Biochemist: The target is RelE, the toxin of a bacterial addiction module.

Its sequence is: MRVFLNKSFRRFARKEKISHAKLLEVVGDASRGIIDADLGGGVLKQRIARPGEGKSGGYRAIIFFRRHERTFFIYGYAKKDLDNITEEEQSDFRKLAGHVLGLSDETLVKLLEKKDLFEITKSKNGEQDDKQKKSPK

The starting minibinder is: MDERKKAVKNLRKELEDAENNDLDPEVAAIELMFALQAIIPLFKPYFKDLDELAELLKNGKFEEFIKAFKRLLEKLEKDAK

Predicted starting complex, target first:
């Protein structure tokens, strides 16, 4: 299973201090069939629990998921900040997922090189991949 | 108010980066769609424009996507002022 973050989700996760290990746990749960909401077309809405917070204080992630192949974290939000995504937004996510889940390896390499996507992996000792933080603003 | 202006400035920067770096049109379209999806809650009245962009991307019409994205960005810039 290959796991990617887009740039905006990576920024969200860093701002909210969501570890890569937590994100990989969400993917593992989805791979085992633990799905919080299936929006269709490979689009899932999954909860991200934060240590010390209850379910009502947690986060949500829109992910594009293809079991045993690839997962993309696309959009993250705190439940308190947004009620729900609309049906129109869900339809747009499905159209985007239909393209993104089928990306060639060549296009994926280009997106990674341009830092439009970031690949995360589980290290043997559970460390996070922070080495790709660069560019000042 | 400041969030909307900041979000639109970031979109304009993303468009400039995509145009100035001789990107594969597919890569450019994906990058721009990712950036747009991140700010949709700030600009919900534009769902029809967003649907057009998503359809163009789905159908592999990346150069048409970029042109439609520019038109939408101009609308967002006006509304943020």

Where does the binder sit?

Structural biologist: On a largely helical face of RelE, where I74, F93, L96, V100 and L111 offer a hydrophobic surface, flanked by charged E89, D92, K95, K110 and D116. The binder lays helix 2 along it, supported by helix 3. All the structures and binding outcomes here are computed predictions, not measurements.

Biochemist: Does the first trial, L23→E + E26→I, gain or lose affinity against the start?

Structural biologist: It loses a great deal of predicted affinity. The binder's loop residue L23 rests against target K114, and E26 in helix 2 hydrogen-bonds to target H99 and T107. Isoleucine cannot make those bonds, which may matter, but the variant has no reliable placement to inspect.

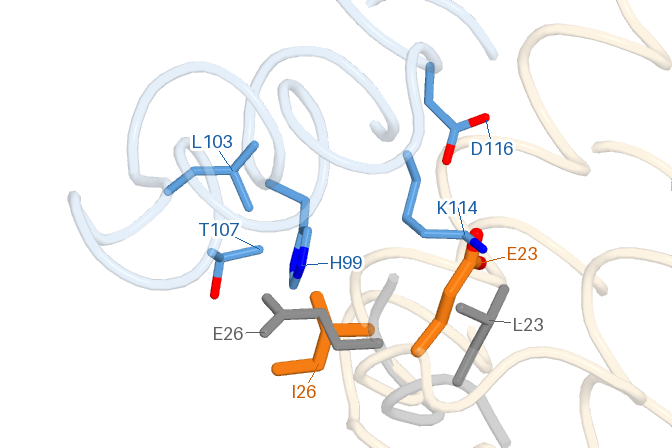
L23→E + E26→I overlaid on the earlier pose near target H99, T107 and K114, with old side chains gray, new ones orange and target residues blue. Throughout, dashed lines are the polar contacts of just the one model drawn; the discussion ignores those that don't recur across predictions.

Biochemist: Would N10→I + E55→G bind better or worse?

Structural biologist: About the same, by prediction. Position 10 in helix 1 makes no lasting contact either way. Glycine in helix 3 gives up E55's salt bridge to target K95, and binder L57 loses its backbone hydrogen bond to target H99. Neither seems essential, but the start remains the working design.

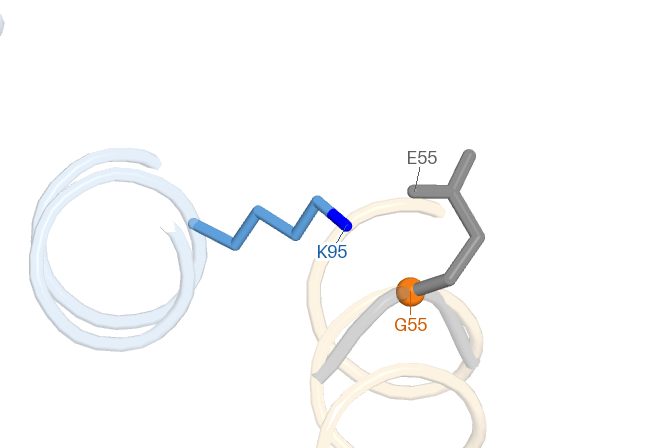
E55→G beside target K95.

Biochemist: What's the verdict on E14→Q + E31→D?

Structural biologist: No real change in predicted binding. Q14 in helix 1 loses both a salt bridge to target K7 and an unfavorable approach to target D116. In helix 2, D31 is shorter but still puts a negative charge against D116, so that repulsion presumably persists.

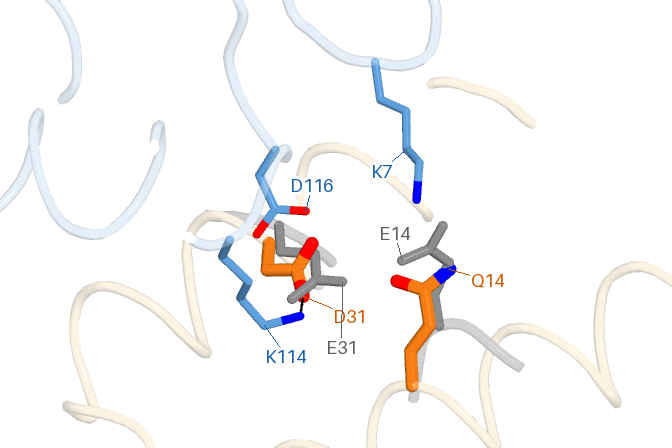
E14→Q + E31→D with target K7, K114 and D116.

Biochemist: Does N21→V + I30→Y + L57→N gain or lose affinity?

Structural biologist: Predicted affinity falls sharply, with no dependable bound arrangement. Binder N21 only grazes RelE, but I30 nestles against target H99, L103 and L111, and L57 also meets H99. Tyrosine may crowd that patch while asparagine removes hydrophobic support, though their effects cannot be separated.

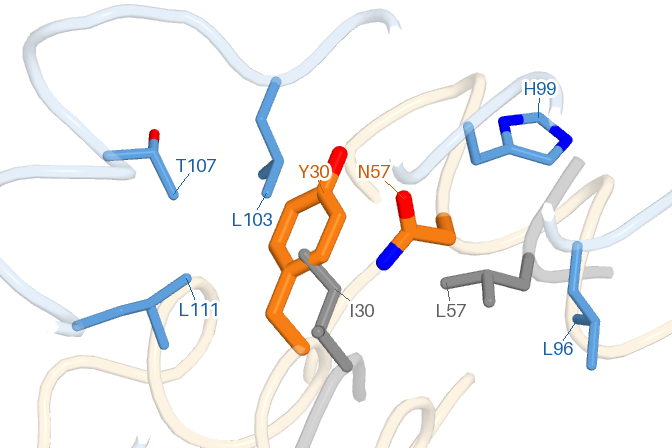
I30→Y + L57→N among target L96, H99, L103 and L111.

Biochemist: Would M33→Y + A54→D bind better or worse?

Structural biologist: Far worse in the prediction, and its placement is uncertain. Binder M33 lies against target L96, and A54 against target K95. Aspartate might seem suited to a lysine, but target D92 is nearby too. Repulsion there, or a rigid ring replacing flexible methionine, could be responsible.

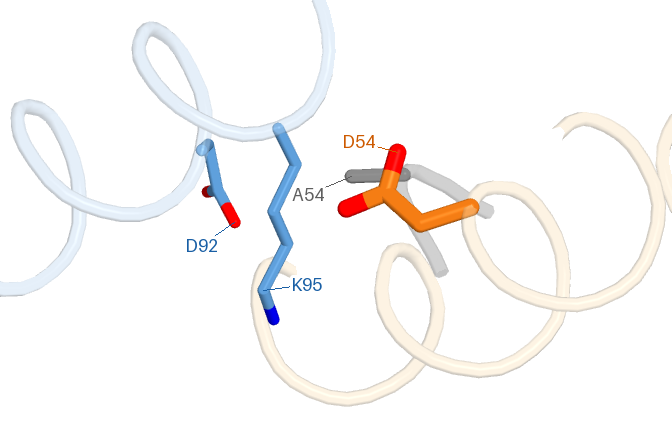
A54→D near target D92 and K95.

Biochemist: What's the verdict on L57→I + K58→S?

Structural biologist: Favorable: stronger predicted binding. In helix 3, I57 loses the backbone hydrogen bond to target H99 but now touches L96 as well as H99. Position 58 only brushes target K95 before and after. Isoleucine's branching may fit this surface better, although neither edit is isolated. Both enter the working design.

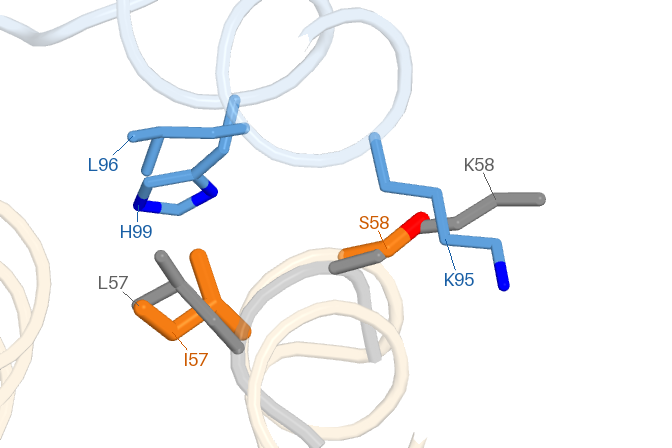
L57→I + K58→S beside target K95, L96 and H99.

Biochemist: Against that working design, does E14→W + F62→T gain or lose affinity?

Structural biologist: It is predicted to lose heavily. W14 leans on target K7 without the salt bridge, and T62 in helix 4 drops phenylalanine's contact with target H99. Binder E26 also loses its hydrogen bond to H99, I30 its packing there, and F34 its contact with target L96. Perhaps F62 braces this whole region.

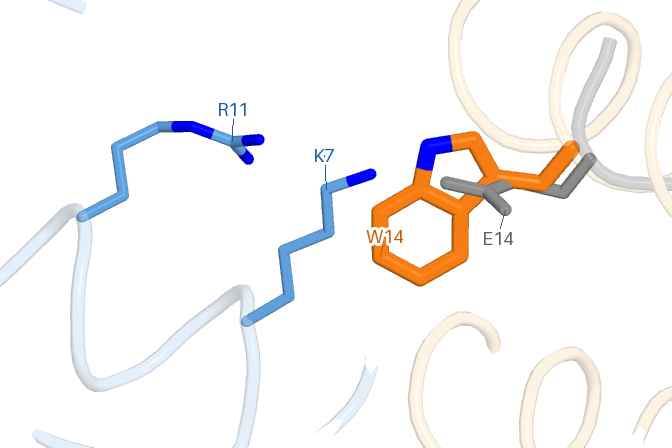
E14→W near target K7 and R11.

Biochemist: Would M33→F + F34→T + F47→E bind better or worse?

Structural biologist: Much worse, as modelled, with no trustworthy pose. Binder F34 sits centrally against target N6, I74, L96, V100 and L117, a space threonine probably cannot fill. The other edits stiffen the side chain facing target L96 and put an acid where F47 meets target E88. Any could contribute.

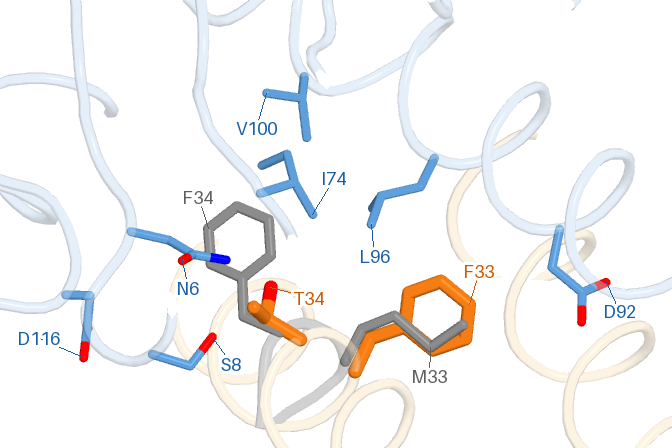
M33→F + F34→T superimposed on the earlier pose, with target N6, I74, L96 and V100.

Biochemist: And the verdict on Q37→V + L50→R?

Structural biologist: Favorable, with tighter binding expected. In helix 2, Q37 touches target F93, whereas valine meets both Y75 and F93. In helix 3, L50 hardly reaches target D92, whereas arginine forms a salt bridge with target E89. A nonpolar group beside aromatics and a cation beside acids both plausibly help. The pair is carried forward.

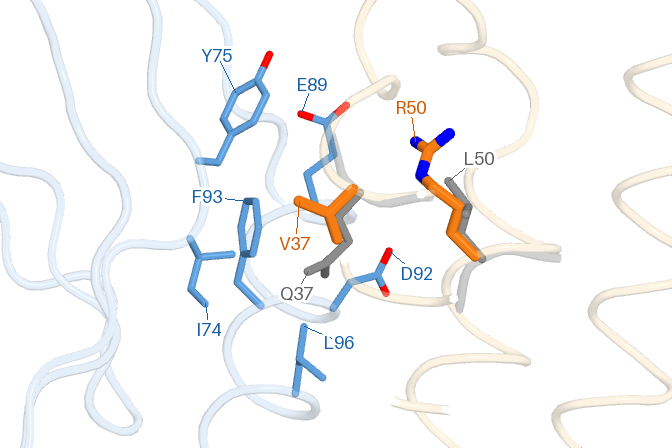
Q37→V + L50→R with target Y75, E89, D92 and F93.

Biochemist: Does E26→N + V37→I gain or lose affinity?

Structural biologist: Neither; predicted affinity is conserved. N26 keeps the hydrogen bond to target H99 but lets go of T107, while I37 adds target I74 to its aromatic neighbors. The changes may offset each other, or both be minor. The working design stands.

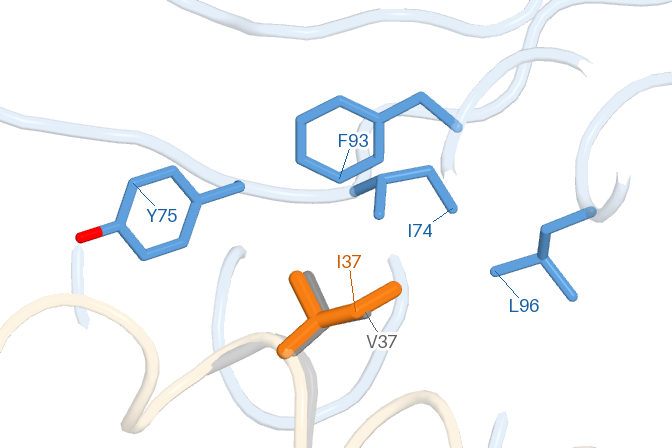
V37→I against target I74, Y75 and F93.

Biochemist: Would E26→D + F34→Y bind better or worse?

Structural biologist: Far worse, the prediction says, and no convincing complex emerges. Both edits look conservative, but tyrosine brings a hydroxyl into F34's largely nonpolar pocket, where it may lack room or a partner. Aspartate may also be too short to span target H99 and T107.

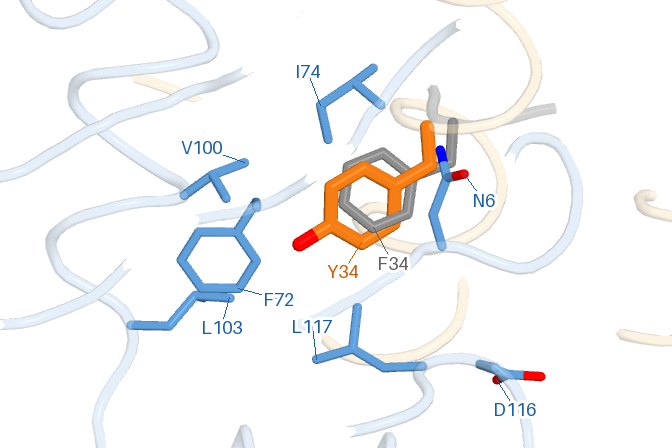
F34→Y among target N6, I74, V100 and L117.

Biochemist: What's the verdict on I30→W + E31→Q + I57→Q?

Structural biologist: Unfavorable: much weaker predicted binding. W30 adds target V100 to its contacts, and Q31 removes the like charge beside target D116. However, Q57 leaves target L96 and H99, binder E26 loses its H99 bond and T107 packing, and F34 loses L96. The bulky tryptophan may displace its neighbors, and polar glutamine probably replaces isoleucine poorly.

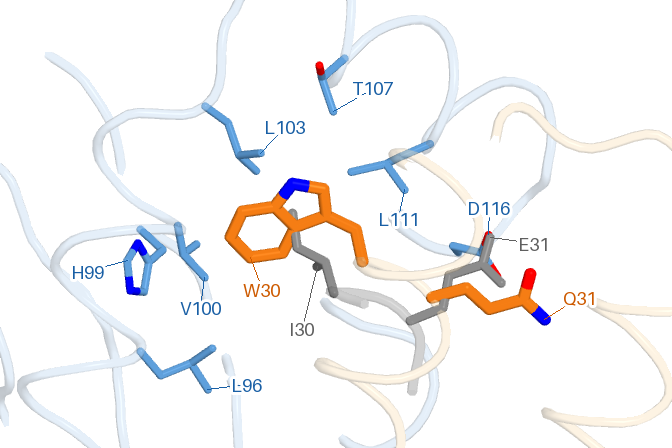
I30→W + E31→Q near target H99, V100, L111 and D116.

Biochemist: Does V27→Q + A54→Y + S58→E gain or lose affinity?

Structural biologist: Computed affinity drops steeply. Q27 adds a hydrogen bond to target K110's backbone, Y54 reaches target L96 besides D92 and K95, and position 58 still only skims K95. Meanwhile, binder F34 parts from target L96, F47 from E88, and R50 loses its bridge to E89. A large ring replacing alanine may wedge the surfaces apart.

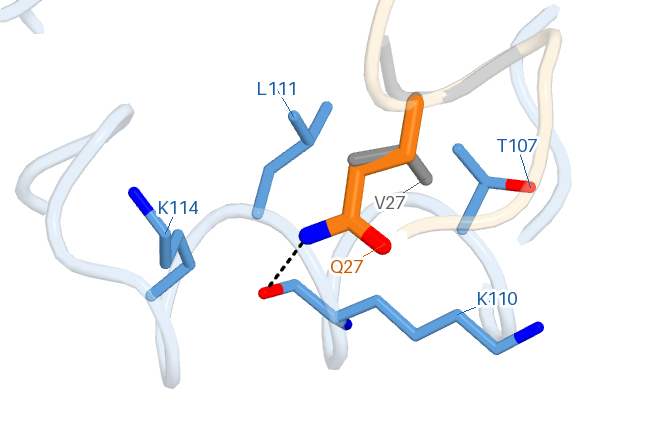
V27→Q beside target T107, K110, L111 and K114.

Biochemist: Would F34→A + D51→F bind better or worse?

Structural biologist: Far worse by prediction, without a settled binding mode. Alanine would leave F34's pocket mostly empty. Phenylalanine at 51 removes a like charge near target D92, but also the means to form a salt bridge with K95. I suspect the missing central ring, though this pair cannot prove it.

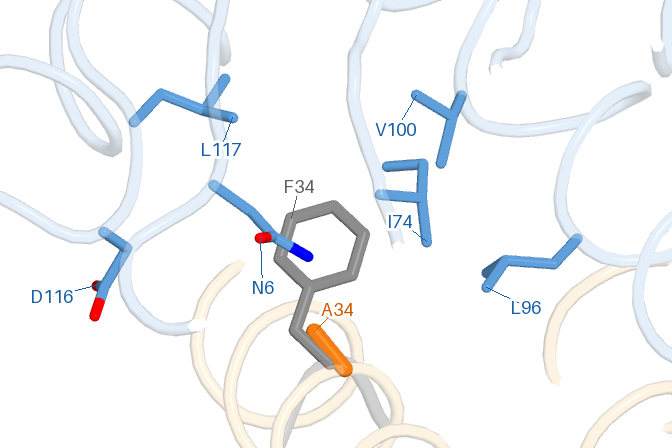
F34→A placed on the earlier pose, with target I74, L96, V100 and L117.

Biochemist: What's the verdict on V8→A + E31→S + K44→R?

Structural biologist: Favorable: modelled binding strengthens. Position 8 has no persistent contact either way. Serine replaces the acid beside target D116 and hydrogen-bonds to both K114 and D116. In the binder's loop, R44 keeps lysine's salt bridge to target E89, lies against T86 and E89, and hydrogen-bonds to N84's backbone.

Nearby, binder I40 gains target Y75 and F93, and R50 settles against E89, while V37 loses Y75. Relieved repulsion and arginine's broader hydrogen bonding are both plausible causes. All three edits join the working design.

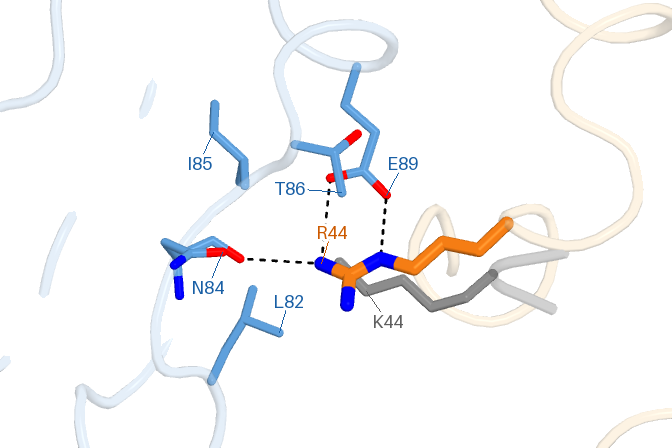
K44→R with target N84, T86 and E89.

Biochemist: Does I30→V + I40→K gain or lose affinity?

Structural biologist: It loses predicted affinity. The smaller V30 keeps target L111 but no longer reaches H99 or L103. K40 retains target Y75, E89 and F93 and adds a salt bridge to E89. Binder D17 gains a bridge to target K114, but S31 loses its bond there and P41 leaves target L82. The new charge pairs apparently fail to repay the lost contacts.

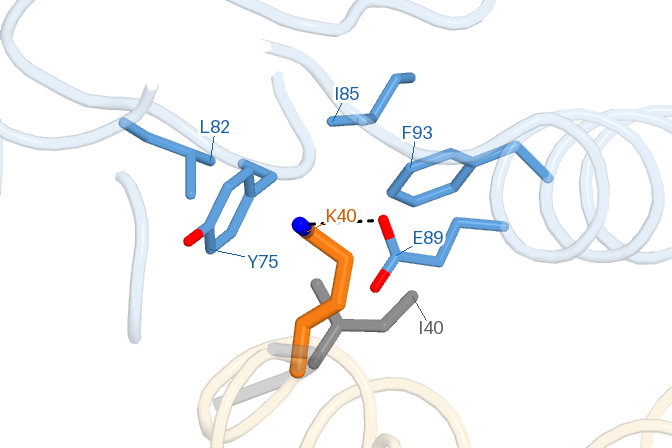
I40→K against target Y75, E89 and F93.

Biochemist: Would L23→T + P41→D bind better or worse?

Structural biologist: Neither; expected binding is about the same. T23 still rests on target K114. D41 only grazes target Y75 and L82, where proline sits against L82. Binder S31 loses its K114 bond, while V27 gains target L111. These edge positions seem to tolerate the pair, but it is not kept.

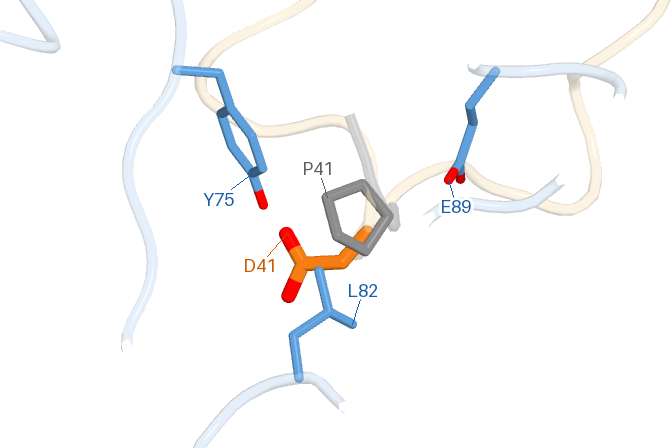
P41→D near target Y75, L82 and E89.

Biochemist: Which design is best overall?

Structural biologist: The one carrying V8→A + E31→S + Q37→V + K44→R + L50→R + L57→I + K58→S. It is predicted to bind far better than the start, with a confidently modelled interface.

Its sequence is: MDERKKAAKNLRKELEDAENNDLDPEVAAISLMFALVAIIPLFRPYFKDRDELAELISNGKFEEFIKAFKRLLEKLEKDAK

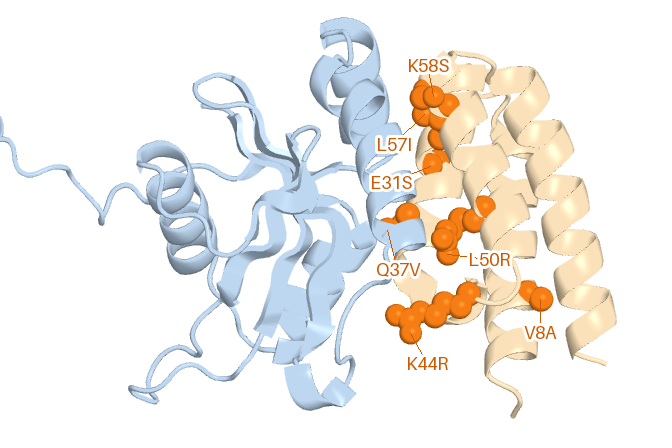
The final complex, with the target pale blue, the binder pale orange and side chains that differ from the start as orange spheres.

Biochemist: So what does this target want from a binder?

Structural biologist: The predictions favor a closely fitted hydrophobic center, though grouped edits make each position's role an inference. On the binder, that means phenylalanine at 34, isoleucine at 30, and medium-sized nonpolar side chains at 33, 37, 40 and 57 facing target Y75, F93 and L96. They also favor keeping F62 against target H99 and a small residue at 54.

Around that center, they favor a hydrogen-bonding partner for target H99 at 26, a small neutral hydroxyl at 31 beside target D116, and arginines at 44 and 50, which end up paired with target E89 and D92 respectively. They argue against replacing F34, even with tyrosine, putting large rings at 30 or 54, making 57 polar, or trading central packing for extra salt bridges.